# Antibody Fv mutations against a PWI domain

A phenylalanine, the only one in the binding site, sits on a helix among aliphatic neighbours, with aspartate-bearing loops nearby. The target was a PWI domain-containing protein from Acanthomorphata. All structures and binding outcomes here were computed, not measured.

Target sequence: MADLEQWVKDRLHDILGLSDRHVAQFIIGTARKSSSQQDFVSRLKQTGTIDIDQNVVAFAEELYEKVST

Starting Fv: VH: QVQLVESGGGVVQPGRSLRLSCAASGFTFSKYNMHWVRQAPGKGLEWVAVILVILGAKYYADSVKGRFTISRDNSKNTLYLQMNSLRAEDTAVYYCARPLKTSSRLWWILDIWGQGTMVTVSS VL: DIQMTQSPSTLSASVGDRVTITCRASQSIKSYLAWYQQKPGKAPKLLIYKASTLQSGVPLRFSGSGSGTEFTLTISSLQPDDFATYYCQQYYNGATFGQGTKVEIK

Structure prediction before any mutation:
């Protein structure tokens, strides 16, 4: 939904210094395809652009919960 | 030894095209976003473009949007800048640069730079 | 768009002087500021990031401070090797460089 995409864009701006609709849509789609929070974090790690730190883990957990409800 | 080496600069007339190359060595090229930065003679630094690892997404300074294309070939460890419709104000030394980190906001700050290649656009 | 303005444009100082360079952003960039040193004919060298964190290998006489819109680079005791042009760069949203400050030896 538009509110979710904007929330992701704002969080990506905090993490990456960049706000981009297509990257946000990709990340949301990845969360929706994931079988668990751990699977989602693993998929993010595999993109190669996002090192996993506490901020990224917190973001990933929060996004996964949002798309799982 | 981490190294970036630019090539392809030269003197061209306005309206013409050039393609710059940047050969990378000493690190896992495919894991890093890569940047181009330019510097007009006697002037300051101007960020030009970045290509992301994620999706191959590309971003440009407004001054070059629609005219320049950043690209990469990970199998050749090479970054490119295709410069079309060149103008006199594009005259500069062009640097390729690797960010400090592969992730976080630190990918915008540039740790490793090449020596630069000169592009002169003149009648 | 975030504009970065440095002052002064040129600064003359003697070896041993304390040198301060200022960088101002057109809007808050929090602490997302980097400083670079560039010598004639050479590529820029990263000195400081996150306003105050020294890059590895940078002499301790360099320090950075500030947040929001106002930032400073300080060289506590200027050395001959410090003759160069210095650039600030915001990375809050994309990347924008200041116009540079040339430090000349008096």
């Amino acid at each position: 939904m538009a509110d979710l995409e904007q929330w992701v864009k704002d969080r990506l701006h905090d993490i990456l210094g960049l706000s981009d609709r297509h990257v946000a849509q990709f990340i949301i789609g990845t969360a929706r395809k994931s079988s668990s929070q751990q699977d989602f974090v693993s998929r993010l790690k595999q993109t190669g652009t996002i090192d996993i730190d506490q901020n990224v883990v917190a973001f990933a957990e929060e996004l996964y919960e949002k798309v799982s409800t | 030894q981490v190294q970036l080496v630019e090539s392809g600069g030269g003197v061209v007339q306005p309206g013409r095209s050039l393609r710059l190359s940047c050969a990378a060595s000493g690190f896992t090229f495919s894991k890093y976003n890569m940047h181009w930065v330019r510097q007009a003679p006697g002037k300051g630094l101007e960020w030009v473009a970045v290509i992301l690892v994620i999706l191959g997404a590309k971003y440009y300074a407004d001054s070059v949007k629609g005219r320049f294309t950043i690209s990469r070939d990970n199998s050749k460890n090479t970054l490119y800048l295709q410069m079309n419709s060149l103008r006199a104000e594009d005259t500069a030394v062009y640097y390729c640069a690797r960010p400090l980190k592969t992730s976080s906001r630190l990918w915008w700050i540039l740790d490793i730079w090449g020596q630069g290649t000169m592009v002169t656009v003149s009648s | 768009d975030i504009q970065m303005t440095q002052s002064p444009s040129t600064l003359s100082a003697s070896v041993g002087d304390r040198v301060t360079i200022t960088c101002r952003a057109s809007q808050s960039i929090k602490s997302y500021l980097a400083w670079y040193q560039q010598k004639p004919g050479k590529a820029p060298k990263l000195l400081i990031y996150k306003a105050s964190t020294l890059q590895s290998g940078v002499p301790l006489r360099f320090s950075g401070s500030g947040s929001g819109t106002e930032f400073t680079l300080t060289i506590s005791s200027l050395q001959p090797d410090d003759f160069a042009t210095y650039y600030c760069q915001q990375y809050y949203n994309g990347a924008t460089f200041g116009q540079g400050t040339k430090v000349e030896i008096k």

Numbering runs sequentially along each chain, and residues without a heavy-chain or light-chain label belong to the target. Initially, CDR-H2 covered Val23 and Phe26, CDR-H3 reached Asp51 and the stretch from His13 to Leu18, and CDR-L3 met His13 and Gly17. Each round was compared with the parent, the best design up to then.

## 1. Heavy-chain K31Q and R105L, light-chain N93T

Together these mutations scored far below the parent, with no reliable complex modelled. Heavy-chain Arg105 had hydrogen-bonded to the backbone of His13 and Asp14, which a leucine side chain cannot do. That was the likeliest cost, since the other replaced residues had little or no target contact.

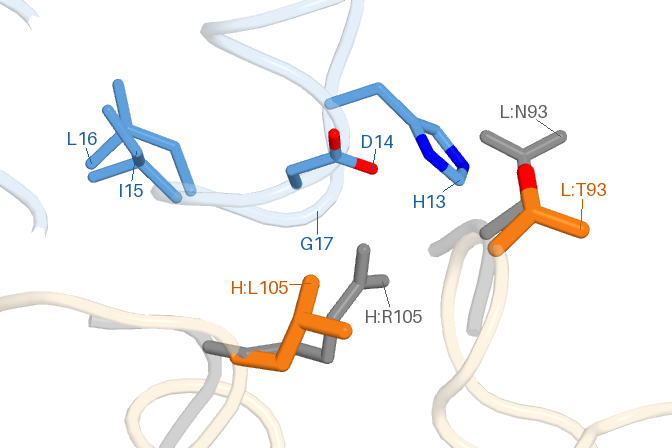
Heavy-chain R105L and light-chain N93T near His13 to Gly17, with old side chains gray, new ones orange and target residues blue. These views use one predicted model apiece and draw its polar contacts as dashes; the discussion ignores those that don't recur across predictions.

## 2. Heavy-chain S103D and R105S, light-chain G94R

This combination was predicted to be very damaging, and its placement was uncertain. Heavy-chain Ser103 had hydrogen-bonded to Asp51, which could repel an aspartate. The mutations also shortened heavy-chain Arg105 and added bulk at light-chain Gly94, whose backbone bonded to Gly17.

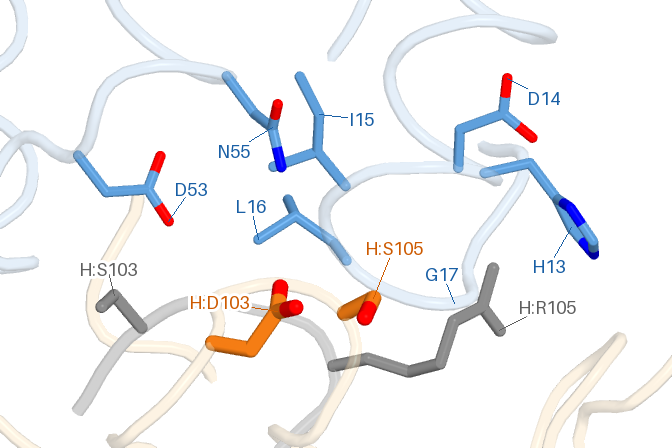
Heavy-chain R105S and S103D near His13 to Gly17, Asp53 and Asn55.

## 3. Heavy-chain S103G and W107F

The pair was predicted to strengthen binding and became the parent. Heavy-chain Gly103 gave up serine's contact with Ile50 but held Asp51 backbone to backbone. Heavy-chain Phe107 lay against Leu16 and Leu18 as tryptophan had, so a smaller ring apparently sufficed. Neither mutation was tested alone.

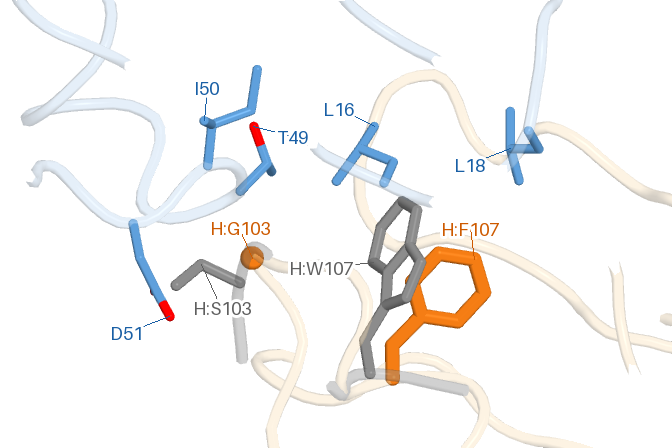
Heavy-chain S103G and W107F with Leu16, Leu18 and Thr49 to Asp51.

## 4. Heavy-chain S104K, light-chain Y92M

By the model, this variant was far less likely to bind, and it found no dependable orientation. Heavy-chain Ser104 had grazed Ile15, Leu16 and Asp51, where lysine may have been crowded. Light-chain Tyr92 had rested against His13, so losing its ring could also have mattered.

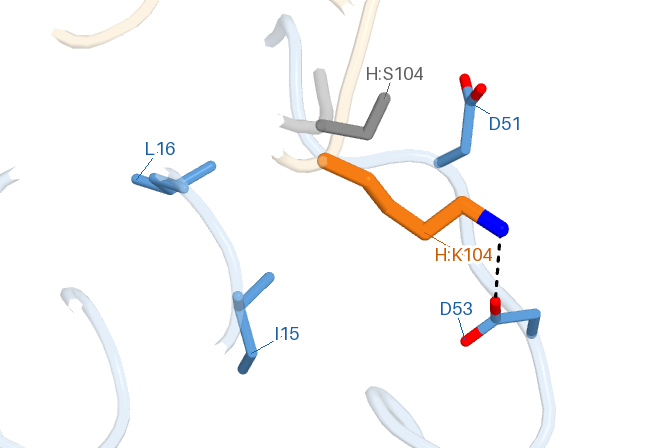
Heavy-chain S104K near Ile15, Leu16, Asp51 and Asp53.

## 5. Heavy-chain K101R

Arginine was predicted to be tolerated, scoring about level with the parent, which stayed. Both positively charged side chains formed a salt bridge with Asp51.

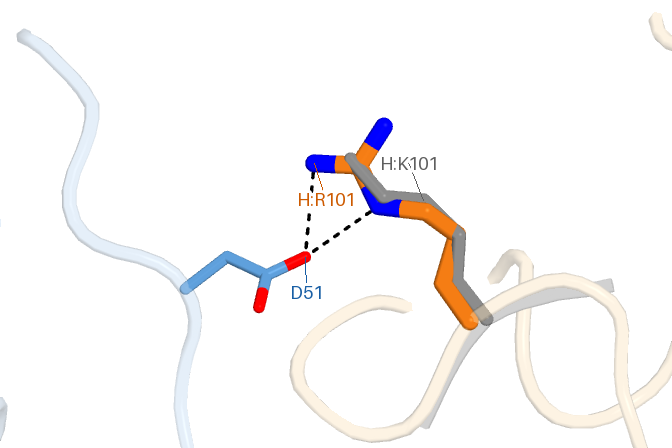
Heavy-chain K101R beside Asp51.

## 6. Heavy-chain A57L and S104L

The double mutant scored far below the parent and could not be placed with confidence. Heavy-chain Ala57 had only brushed Val23, and heavy-chain Ser104 had been close to Ile15 and Leu16. Light contact need not mean spare room, and either leucine may have been too large.

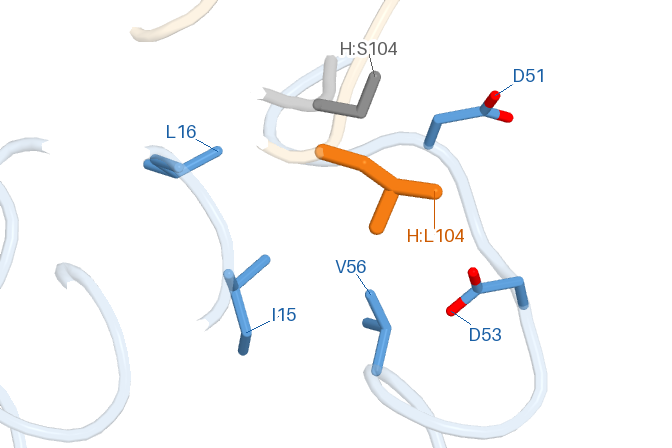
Heavy-chain S104L near Ile15, Leu16, Asp51, Asp53 and Val56.

## 7. Heavy-chain I54L, A57G and T102V

These mutations were predicted to be very harmful, leaving no trustworthy complex. Heavy-chain Ile54 had fitted against Val23, Phe26 and Thr49, and leucine's different branching may have spoiled that fit. The other positions had marginal contacts, though glycine could have loosened CDR-H2.

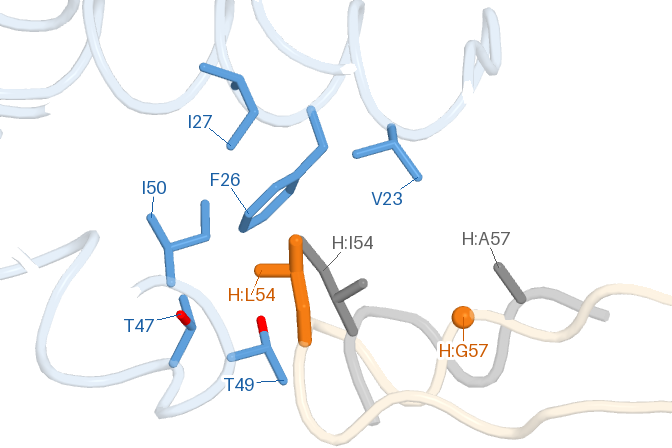
Heavy-chain I54L and A57G near Val23, Phe26, Ile27 and Thr49.

## 8. Heavy-chain T102Q, R105Y and W108V

This set was predicted to weaken binding greatly, and no convincing arrangement emerged. Heavy-chain Trp108 had covered Leu18 and hydrogen-bonded to the Leu16 backbone, whereas valine offers less surface and no side-chain donor. Heavy-chain Arg105 was also lost, while heavy-chain Thr102 had merely skimmed Thr49.

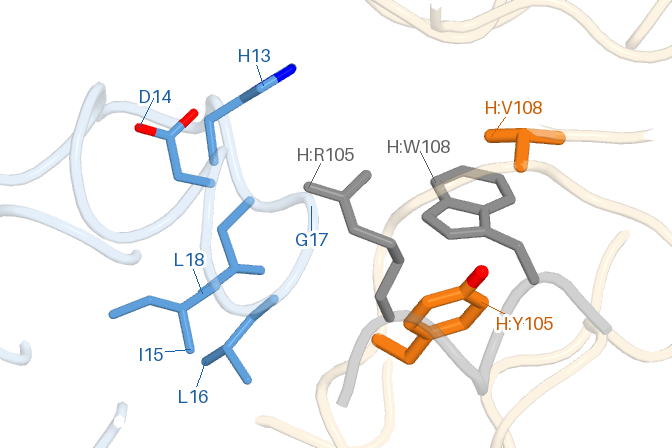
Heavy-chain R105Y and W108V near His13 to Leu18.

## 9. Heavy-chain L55I

Isoleucine was predicted to be advantageous and was carried forward. It touched His22, Val23 and Phe26, just as leucine had. Its branching may have suited that helix face better, but the contacts alone did not explain the gain.

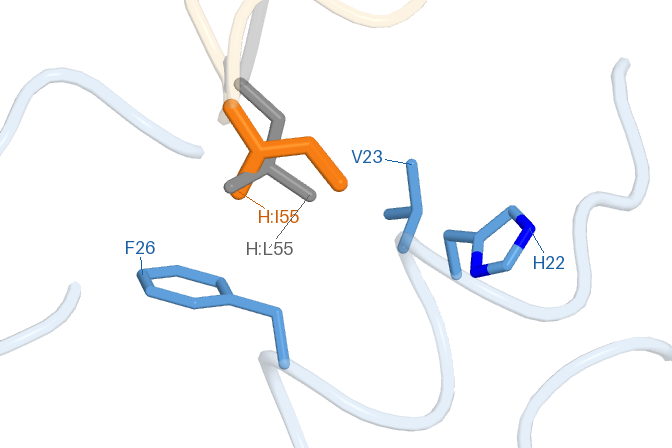
Heavy-chain L55I against His22, Val23 and Phe26.

## 10. Heavy-chain K101R

On the new parent, this mutation scored about the same and was not kept. Lysine now only grazed Asp51, and arginine restored the salt bridge. An exposed ion pair may earn little because both partners must shed water.

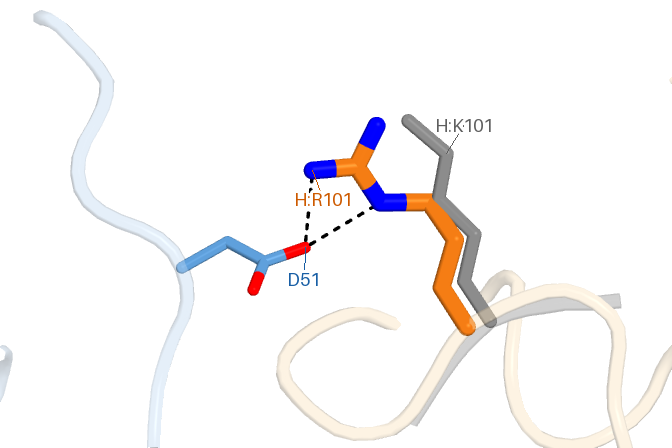
Heavy-chain K101R with Asp51.

## 11. Heavy-chain G103N

Asparagine scored below the parent. It retained the backbone bond to Asp51, added a hydrogen bond to the Gly48 backbone and lay along Gly48 to Asp51. More contact was therefore no guarantee, and glycine's flexibility may have mattered more.

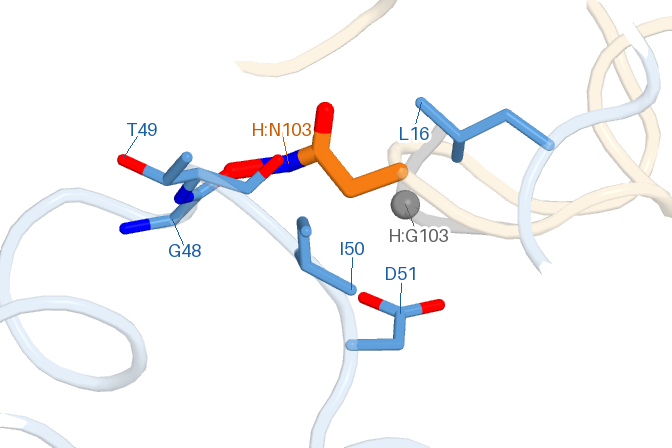
Heavy-chain G103N near Leu16 and Gly48 to Asp51.

## 12. Heavy-chain R105H

Histidine was predicted to weaken binding greatly. It preserved the hydrogen bonds to the His13 and Asp14 backbone and added another to Gly17, although light-chain Asn93 lost its bond to His13. These contacts hardly explained so large a drop. Arginine's positive charge may have suited the carbonyls at this helix end better than a mostly neutral ring.

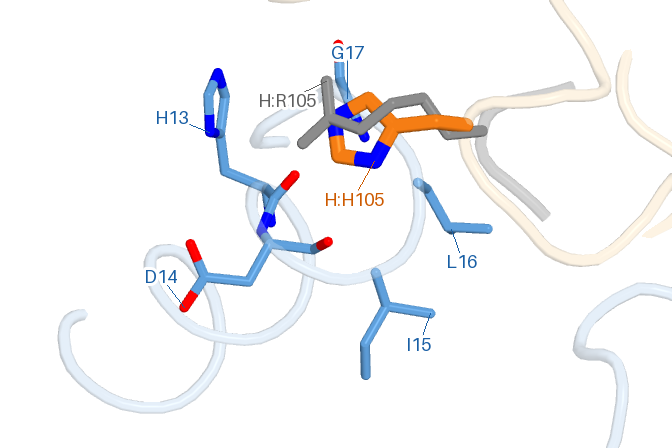
Heavy-chain R105H beside His13 to Gly17.

## 13. Heavy-chain L52M, Y59D and S104R

The triple mutant was far less likely to bind, by the model, and its position was unresolved. Heavy-chain Tyr59 had lain against Leu18 and hydrogen-bonded to Asp20, so aspartate there risked repulsion. The other mutations altered faint contacts near Leu18 and Ile15, and their share was unknown.

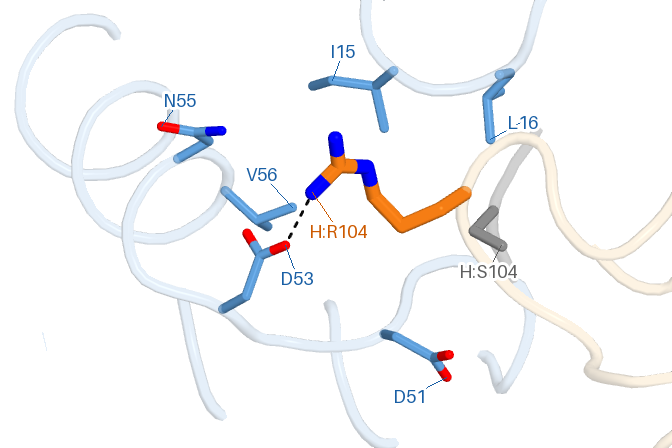
Heavy-chain S104R near Ile15, Leu16, Asp51 and Asp53.

## 14. Heavy-chain K101R and L106G, light-chain N93S

This trio was predicted to be helpful and became the parent. Heavy-chain Arg101 formed a salt bridge with Asp51, light-chain Ser93 kept the hydrogen bond to His13, and heavy-chain position 106 still made no stable target contact.

Elsewhere, heavy-chain Ser104 gained hydrogen bonds to Asp53 and the Ile15 backbone. Heavy-chain Gly103 lost its backbone bond to Asp51, and heavy-chain Arg105 let go of Ile15 and Gly17. The new glycine may have let CDR-H3 resettle, but no mutation could be credited individually.

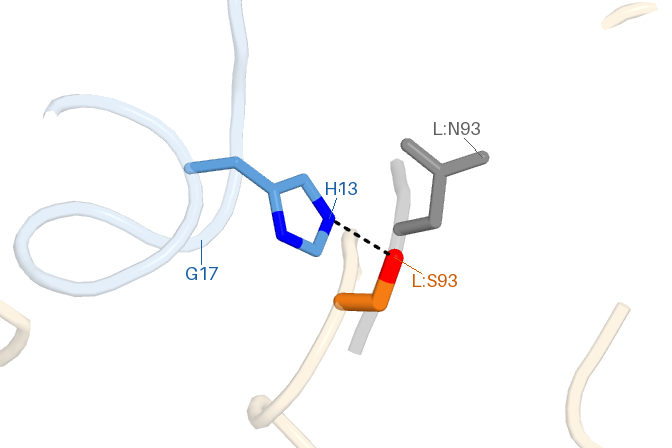
Light-chain N93S near His13 and Gly17.

## 15. Heavy-chain G103S and R105L

These mutations scored far below the parent. Heavy-chain Ser103 contacted Asp53, and heavy-chain Leu105 lay against Ile15 and Leu16, but arginine's bonds to the His13 and Asp14 backbone disappeared. Heavy-chain Ser104 also lost its hydrogen bond to Ile15. New CDR-H2 contacts with Thr47 and Thr49 apparently did not compensate.

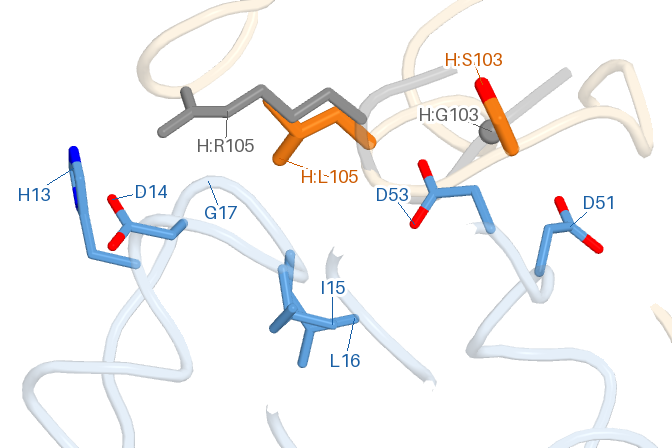
Heavy-chain R105L and G103S near His13 to Gly17, Asp51 and Asp53.

## 16. Heavy-chain L52E, I54V and I55Y

The combination was predicted to be very damaging, with no credible docking. The heavy-chain isoleucines had jointly covered His22, Val23, Phe26, Ile27 and Thr49. Shrinking one and enlarging the other may have broken that fit, while glutamate introduced charge near Leu18.

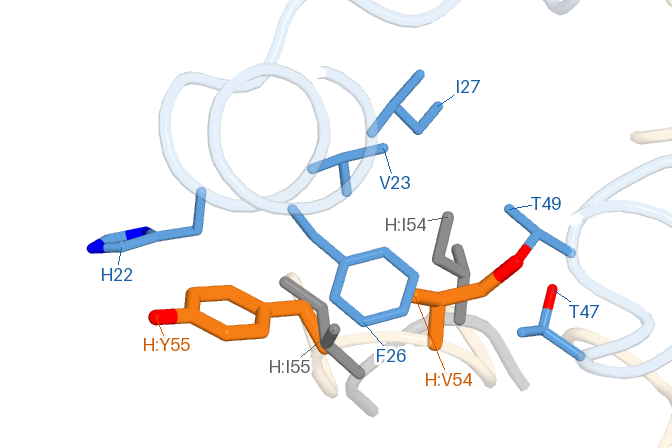
Heavy-chain I54V and I55Y near His22, Val23, Phe26, Ile27 and Thr49.

## 17. Heavy-chain S104R and F107L

This pair was predicted to weaken binding. Heavy-chain Arg104 formed a salt bridge with Asp53 but gave up serine's hydrogen bond to the Ile15 backbone. Heavy-chain Leu107 reached Leu16 but no longer Leu18, and heavy-chain Arg105 lost its bond to Asp14. The new ion pair seemingly did not repay those losses.

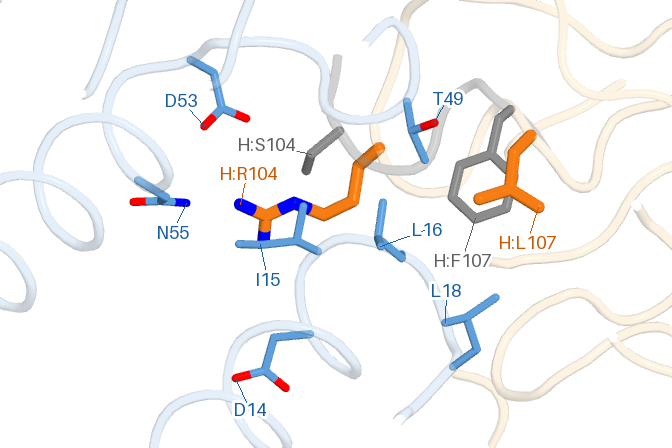
Heavy-chain S104R and F107L near Ile15, Leu16, Leu18 and Asp53.

## What the predictions favored

The best design came from round 14 and scored far above the start, with a confidently modelled interface. It carried heavy-chain L55I, K101R, S103G, L106G and W107F, and light-chain N93S.

Final Fv: VH: QVQLVESGGGVVQPGRSLRLSCAASGFTFSKYNMHWVRQAPGKGLEWVAVILVIIGAKYYADSVKGRFTISRDNSKNTLYLQMNSLRAEDTAVYYCARPLRTGSRGFWILDIWGQGTMVTVSS VL: DIQMTQSPSTLSASVGDRVTITCRASQSIKSYLAWYQQKPGKAPKLLIYKASTLQSGVPLRFSGSGSGTEFTLTISSLQPDDFATYYCQQYYSGATFGQGTKVEIK

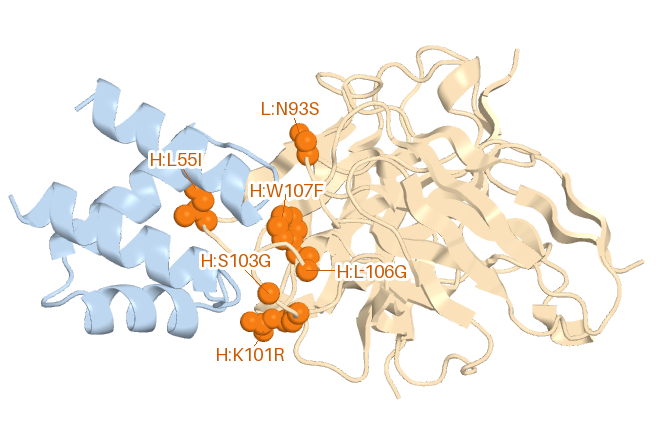
The final complex, with the target pale blue, the binder pale orange and side chains differing from the start as orange spheres.

The predictions favored branched hydrophobic residues against Val23 and Phe26, specifically isoleucines at heavy-chain 54 and 55. Leu16 and Leu18 were best covered by aromatics: heavy-chain Phe107 and Trp108, with heavy-chain Tyr59 also on Leu18.

On the polar side, they favored heavy-chain Arg105 at the His13 and Asp14 backbone, and a small hydrogen-bonding residue, heavy-chain Ser104, between Ile15 and Asp53. Light-chain Ser93 and Gly94 held His13 and Gly17. Asp51 accepted lysine or arginine at heavy-chain 101, while glycines at heavy-chain 103 and 106 accompanied gains.

The predictions argued against replacing heavy-chain Arg105 or putting asparagine at heavy-chain 103. On evidence from combined mutations only, they also discouraged enlarging heavy-chain Ser104, removing the aromatic rings over Leu18, and placing acidic side chains near Asp20 or Asp51.